A methionine in a surface loop of the Bacteroidota 16S rRNA (cytidine1402-2'-O)-methyltransferase nestles against hydrophobic side chains of a designed nanobody, with charged residues close by. That enzyme is our target.

Target sequence: MSSKTGSIFLIPSTLGDTPPERVLPAYNFQLIQQLDVFIVEELRTARRFLRKCGYEKDFETTTFHILNEHTAENDVFAFLEQVRAGMDTGLLSEAGCPAVADPGSLVVKLAHESGIRVVPLSGPSSIIMALMGSGFNGQNFSFHGYLPVKAPDRIKKIREIERDLLKTGHTHIFIEAPYRNNHMIESILMACGNDTLLCVASNISLSDESIITAPIGRWKKMNFQPGKKPTVFLLSR

Starting nanobody: QLQLVESGGGLVQAGGSMRLSCAASRNTKFILQGWHRQAPGKQRELVAKIRRDKISYADSVKGRFTISRDNTKNTVYLQMNSLKVEDTAVYYCAAFLNSEKKIYWGQGTQVTVSS

Co-folded model of the target and the binder:
Amino acid sequence: MSSKTGSIFLIPSTLGDTPPERVLPAYNFQLIQQLDVFIVEELRTARRFLRKCGYEKDFETTTFHILNEHTAENDVFAFLEQVRAGMDTGLLSEAGCPAVADPGSLVVKLAHESGIRVVPLSGPSSIIMALMGSGFNGQNFSFHGYLPVKAPDRIKKIREIERDLLKTGHTHIFIEAPYRNNHMIESILMACGNDTLLCVASNISLSDESIITAPIGRWKKMNFQPGKKPTVFLLSR
Amino acid sequence: QLQLVESGGGLVQAGGSMRLSCAASRNTKFILQGWHRQAPGKQRELVAKIRRDKISYADSVKGRFTISRDNTKNTVYLQMNSLKVEDTAVYYCAAFLNSEKKIYWGQGTQVTVSS
Repeated sequence: MSSKTGSIFLIPSTLGDTPPERVLPAYNFQLIQQLDVFIVEELRTARRFLRKCGYEKDFETTTFHILNEHTAENDVFAFLEQVRAGMDTGLLSEAGCPAVADPGSLVVKLAHESGIRVVPLSGPSSIIMALMGSGFNGQNFSFHGYLPVKAPDRIKKIREIERDLLKTGHTHIFIEAPYRNNHMIESILMACGNDTLLCVASNISLSDESIITAPIGRWKKMNFQPGKKPTVFLLSR
Repeated sequence: QLQLVESGGGLVQAGGSMRLSCAASRNTKFILQGWHRQAPGKQRELVAKIRRDKISYADSVKGRFTISRDNTKNTVYLQMNSLKVEDTAVYYCAAFLNSEKKIYWGQGTQVTVSS
């Protein structure tokens, strides 16, 4: 071991119900088998993911630390105390890459402050995979997370995004809760000019994956509804 | 309350050998048992560990130090050979008790390597 402590491994999960070997390298499965401690958002989903990765250790002898909206900074420091003692630890997310738009970023921040080695493992990101498939500018892009819930504010934000992409050629990426996806696409079609390009990427890495890029004018003629599928929206010129 | 007690430290000449012991106050199964050291003015660092029977060493001691355990005595050992002045530190044992989700530390034992 080259570290003066244990390490935190950032372990990407699947983006949906798919065999992990389709989206995760073999090294990740090997590493997972070596771990006895995991920091997770939801216990049930984490245990299911670990079993799909071939983790066969008894969960009663595996330590799980819950990381959620109620987790205080002092509690995260306590999770890291055992890493400092030499217990290599896995950080999971509910989907895709941990510490990207999730509470895992606090763990990574405090690990660096404590001199703990942080090791990101390879795996899927719906953000990056959508960008790869979009045909848009991959050198300059912004991820906006969720846009405003209220339609007037959401439309205003989309118009601001369109003004920027027309000036810069930058790509703008955002998401929505699946049950509001149809409202999101309606707002995009209302807010943007016909020549602006929209990519809608749904169920990335799954059997019914759909990634379609077209001008807004063409989308208006489609009766397309992403529905309740996990979906990434991208705008560019 | 689990207690870990180190023994075996002291003064030794460079090139010499020393064995440290760490006795646990309870007969229980640990997922992690290890040795750490802290030199003056430096941060405590991991030297050797046993995790579920897998042994690993810091690069600075590999080939010179050996960690072992005797479960019948609830004791973990650190055999230190070919000692260098740079090995001078307070040596601490640690154990992780999974049933309590808690790390336990010993009080430390001084090892001084003279030139």

The structures here are computed, so every effect on binding is a prediction rather than a measurement. Numbering is sequential along each chain, with no antibody scheme. Swapped residues always belong to the nanobody, and their contact partners to the target.

## Variant 1

Problem: Ile31 rests on target Asp36 and Met87, Arg51 and Arg52 form salt bridges with Asp36, and Asn98 hydrogen-bonds to Thr61 and Thr63. What does Ile31Met/Arg51Asn/Arg52Glu/Asn98Asp do?

Solution: Predicted affinity decreases sharply, and no reliable pose emerges. Removing positive charges while adding acids probably suits the negative Asp36 poorly.

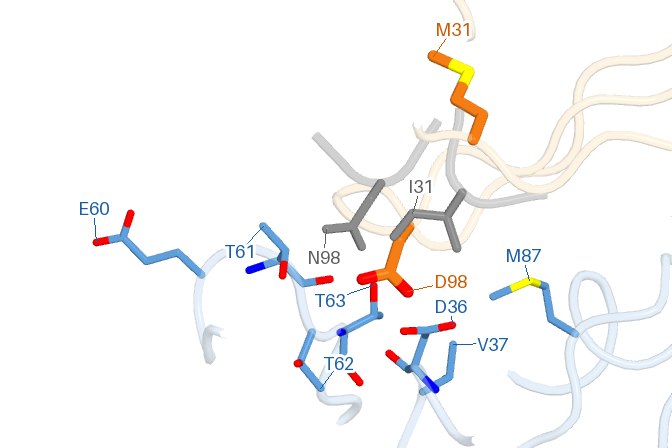
Asn98Asp and Ile31Met near target Asp36, Thr61, Thr63 and Met87, with old side chains gray, new ones orange and target residues blue. Dashes in these pictures mark polar contacts in a single prediction; the text counts only contacts that most of the models share.

## Variant 2

Problem: Ile31 and Arg52 meet target Asp36, Ser56 grazes Met1, and Ile103 lies against Glu81 and Ala85. How does Ile31Met/Arg52Leu/Ser56Met/Ile103Leu fare?

Solution: It ranks far worse, with its placement uncertain. Leucine cannot make arginine's polar contacts, and the accompanying swaps may offer nothing in return.

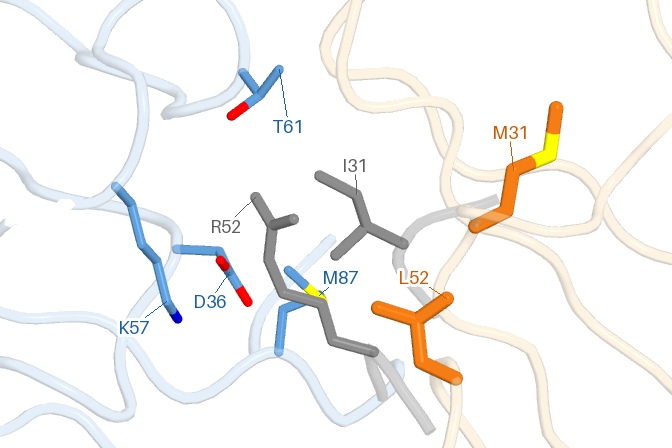
Arg52Leu and Ile31Met beside target Asp36, Lys57, Thr61 and Met87.

## Variant 3

Problem: In CDR2, Lys49 pairs with target Asp88, Arg51 and Arg52 pair with Asp36, and Ala58 brushes Met1. What follows from Lys49His/Arg51Asn/Arg52Asn/Ala58Ile?

Solution: The set is predicted to diminish binding greatly. No convincing complex forms, plausibly because CDR2 loses the charges facing those aspartates.

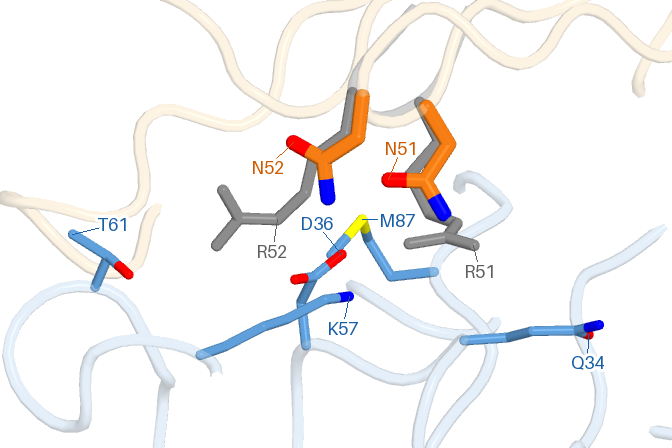
Arg51Asn and Arg52Asn near target Gln34, Asp36, Lys57 and Thr61.

## Variant 4

Problem: Leu32 and Phe96 touch target Met87, Ile103 touches Ala85, and Arg51 hydrogen-bonds to the Gln34 backbone. Where does Leu32Tyr/Arg51Lys/Phe96His/Ile103Tyr land?

Solution: It ranks far worse and lacks a dependable pose. Polar rings may fit the hydrophobic patch badly, though the Arg51 swap could also matter.

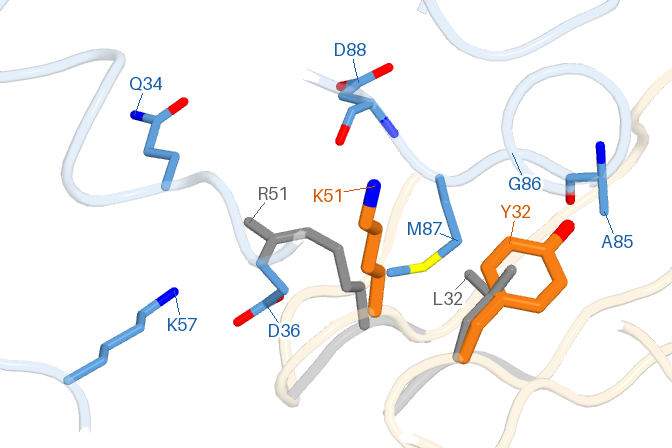
Arg51Lys and Leu32Tyr with target Gln34, Asp36, Ala85 and Met87.

## Variant 5

Problem: Tyr57 and Ala58 sit by target Met1, while CDR3's Phe96 and Ile103 lean on the helix bearing Glu81 and Gln82. What about Tyr57Arg/Ala58Val/Phe96Arg/Ile103Phe?

Solution: A large decrease in predicted affinity follows, leaving the new contacts unresolved. Putting a charge where Phe96 meets target Met87 is one possible cost.

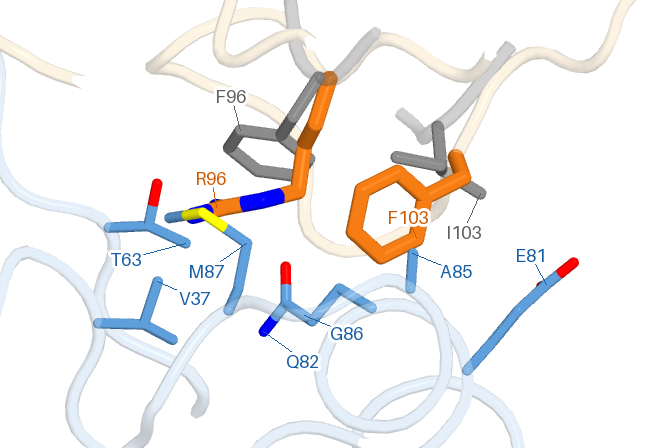
Phe96Arg and Ile103Phe near target Glu81, Gln82, Ala85 and Met87.

## Variant 6

Problem: Ile31 and Phe96 contact target Met87, while Lys49 and Arg52 pair with Asp88 and Asp36, respectively. How does Ile31Thr/Lys49Val/Arg52Asp/Phe96Leu compare?

Solution: It ranks far worse, with no clear docking. Asp52 may repel target Asp36, and smaller side chains may loosen the packing.

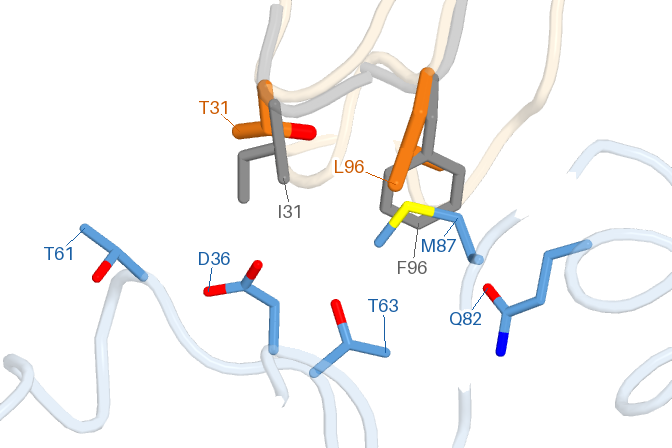
Phe96Leu and Ile31Thr beside target Asp36, Gln82 and Met87.

## Variant 7

Problem: Ser56 and Tyr57 adjoin target Met1, Phe96 covers Gln82 and Met87, and Asn98 bonds to Thr61 and Thr63. What comes of Ser56Lys/Tyr57Phe/Phe96Lys/Asn98Gln?

Solution: Predicted affinity decreases steeply. No trustworthy pose shows why, but a charge at position 96 is again a suspect.

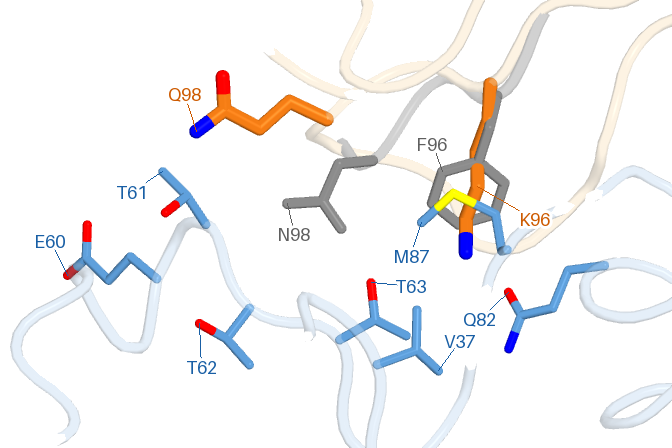
Asn98Gln and Phe96Lys with target Thr61, Thr63, Gln82 and Met87.

## Variant 8

Problem: Ile31 touches target Asp36, Lys49 engages Gly86 and Asp88, Lys54 skims Gln34, and Tyr57 pairs its backbone with that of Met1. Does Ile31Lys/Lys49Asn/Lys54Ser/Tyr57Trp help or hurt?

Solution: These swaps are predicted to diminish binding substantially, and the pose is doubtful. Lysine could suit Asp36, so the cost may lie elsewhere, perhaps in losing Lys49.

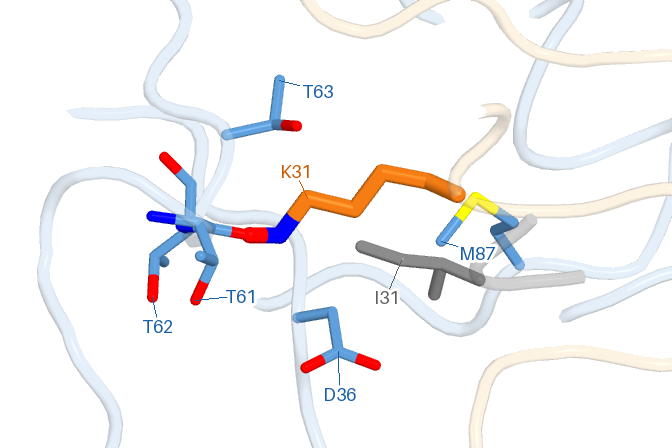
Ile31Lys near target Asp36, Thr61 and Met87.

## Variant 9

Problem: Ile31 and Phe96 share target Met87, and Arg52 and Asn98 both hydrogen-bond to Thr61. What should we expect of Ile31Tyr/Arg52Lys/Phe96Leu/Asn98Gln?

Solution: The variant ranks far worse and cannot be placed securely. Every charge is preserved, suggesting that shape and reach matter too.

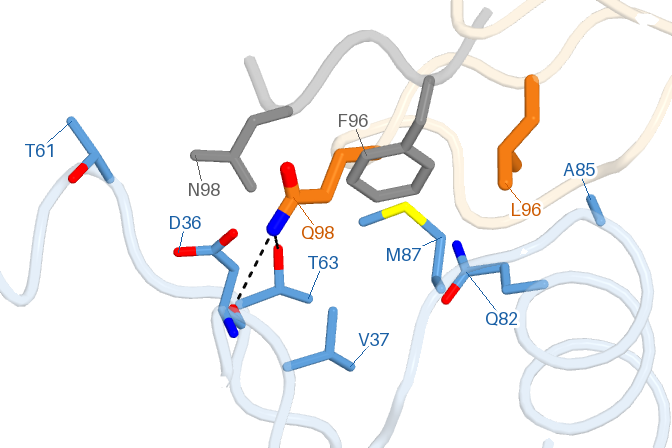
Asn98Gln and Phe96Leu beside target Thr61, Thr63, Gln82 and Met87.

## Variant 10

Problem: Ile31 lies against target Asp36, and Ser56, Tyr57 and Ala58 run alongside Met1. What does Ile31Asp/Ser56Tyr/Tyr57Phe/Ala58Val bring?

Solution: Predicted affinity decreases greatly, with no settled interface. Repulsion between the new Asp31 and target Asp36 is a reasonable guess.

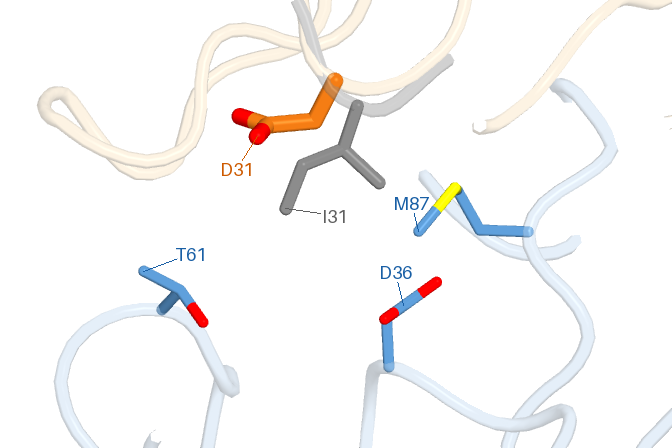
Ile31Asp with target Asp36, Thr61 and Met87.

## Variant 11

Problem: Lys49 and Arg51 bond to the target backbone at Gly86 and Gln34, Lys54 lightly contacts Gln34, and Ile103 meets Glu81 and Ala85. How does Lys49Thr/Arg51Asn/Lys54His/Ile103Asn rank?

Solution: Far worse, and without a credible pose. Shorter side chains may miss those backbone partners, while asparagine offers less hydrophobic surface than isoleucine.

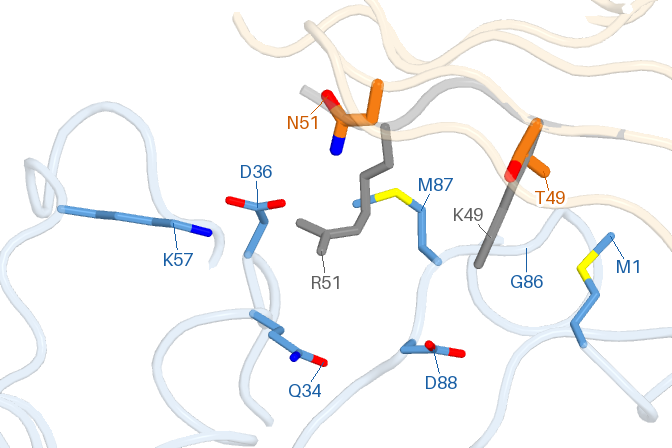
Arg51Asn and Lys49Thr near target Gln34, Asp36, Gly86 and Asp88.

## Variant 12

Problem: Gln33 has no steady partner, Arg51 and Arg52 pair with target Asp36, and Asn98 bonds to Thr61 and Thr63. What happens with Gln33Met/Arg51Lys/Arg52Tyr/Asn98Thr?

Solution: The combination is predicted to diminish binding sharply. Its contacts are uncertain, but replacing both arginines may disrupt the polar network around Asp36.

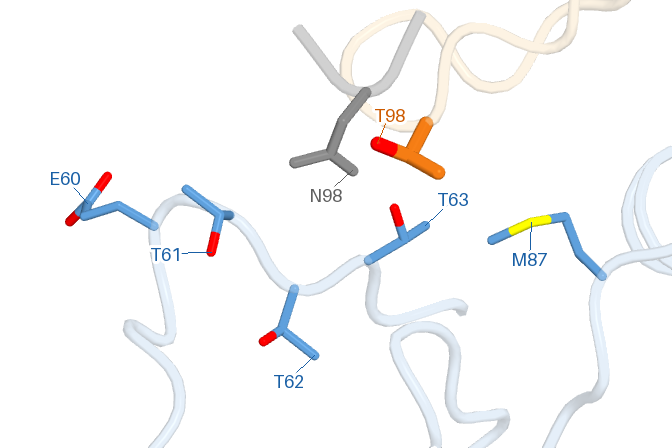
Asn98Thr beside target Glu60, Thr61 and Thr63.

## Variant 13

Problem: Ile31 and Phe96 rest on target Met87, Lys49 reaches Gly86 and Asp88, and Asn98 bonds to Thr63. Where does Ile31Thr/Lys49Tyr/Phe96Ser/Asn98Leu leave us?

Solution: It ranks far worse, so the starting design remains the current lead. No firm pose appears, and losing both Phe96's ring and Lys49's charge may contribute.

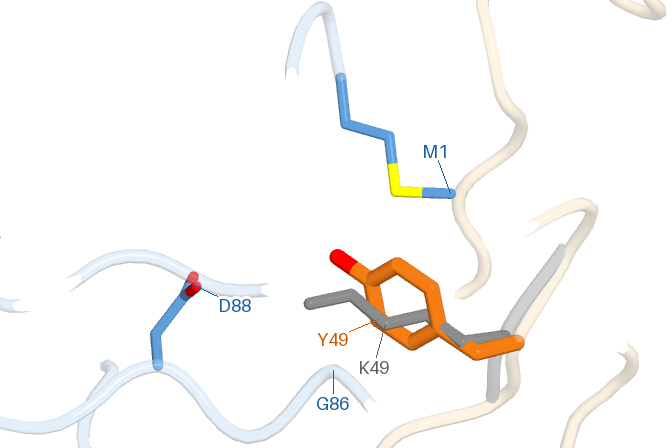
Lys49Tyr with target Met1, Gly86 and Asp88.

## Variant 14

Problem: Ile31 touches target Asp36 and Met87, and Leu32 spans Ala85 to Met87. Arg52 bonds to Asp36 and Thr61 near the like-charged Lys57, and Ala58 grazes Met1. What does Ile31Lys/Leu32Phe/Arg52Gln/Ala58Asp do?

Solution: Predicted affinity increases greatly, and this becomes the current lead. Lys31 forms a salt bridge with target Asp36, Gln52 hydrogen-bonds to that aspartate, and Phe32 covers the same patch as leucine. Asp58 and framework Glu45 form salt bridges with target Lys4, and Phe96 gains target Val37. The Lys49 bridge to target Asp88 and the Leu46 backbone bond to target Lys4 disappear.

Moving positive charge from position 52 to 31 may satisfy Asp36 while easing repulsion from target Lys57. Still, no swap is isolated, and Ile31Lys also appears in the poorly ranked variant 8.

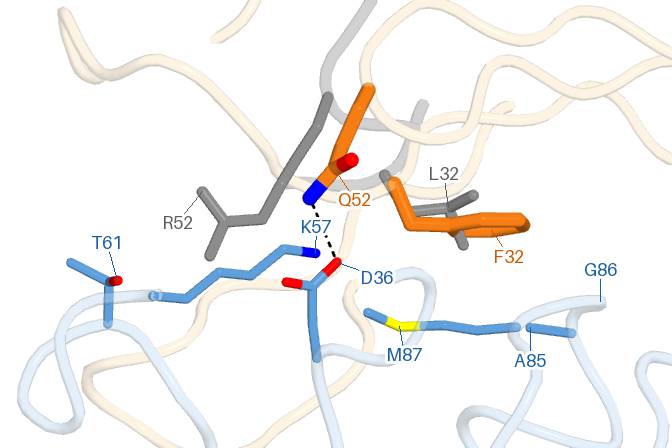
Arg52Gln and Leu32Phe near target Asp36, Lys57, Ala85 and Met87.

## Variant 15

Problem: In the current lead, Ser56, Tyr57 and Lys102 lack steady partners, while Asn98 touches target Thr61 and hydrogen-bonds to Glu60 and Thr63. How does Ser56Asp/Tyr57Thr/Asn98Thr/Lys102Arg fare?

Solution: The set is predicted to boost binding and is carried forward. Asp56, Thr57 and framework Asp59 hydrogen-bond to the backbone of target Met1, while Leu46 and Lys49 close against that residue. Thr98 keeps only the packing against Thr61, Gln52 loses its bond to Asp36, and Arg102 finds no steady partner. A closer hold on the target's N-terminus plausibly outweighs the lost bonds.

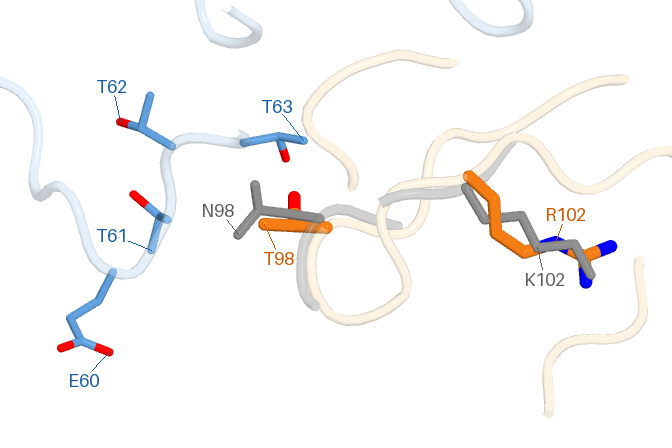
Asn98Thr and Lys102Arg with target Glu60, Thr61, Thr62 and Thr63.

## What the target wants

The best design is variant 15, which also carries the swaps of variant 14 and ranks far better than the start, with a confidently modelled interface.

Final nanobody: QLQLVESGGGLVQAGGSMRLSCAASRNTKFKFQGWHRQAPGKQRELVAKIRQDKIDTDDSVKGRFTISRDNTKNTVYLQMNSLKVEDTAVYYCAAFLTSEKRIYWGQGTQVTVSS

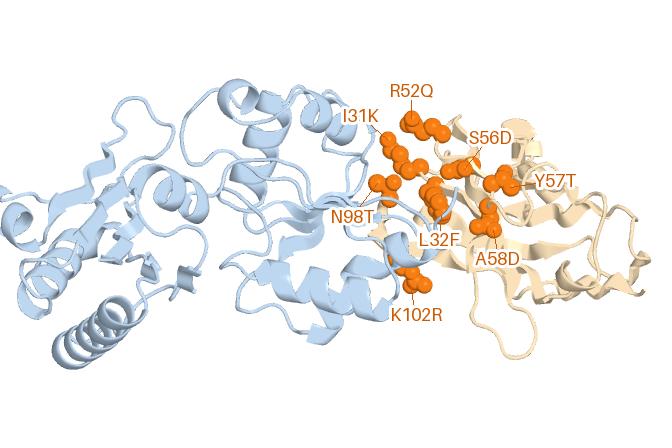
The whole final complex, with the target pale blue, the nanobody pale orange and side chains that differ from the start as orange spheres.

The predictions favor hydrophobic cover for the target's Glu81 to Met87 stretch, supplied by nanobody Phe32, Phe96, Ile103 and Trp105. Around it they favor complementary charges: Lys31 facing target Asp36, and Glu45 and Asp58 facing target Lys4. Hydrogen bonds to the target backbone complete the interface, with His36 reaching Ala85, the long Lys49 and Arg51 reaching Gly86 and Gln34, and Asp56, Thr57 and Asp59 holding Met1.

Because the swaps come in groups, the cautions are tentative. The predictions disfavor acids at nanobody positions 31 and 52, charged or small residues at 96, and sets that replace Lys49, Arg51 or Ile103.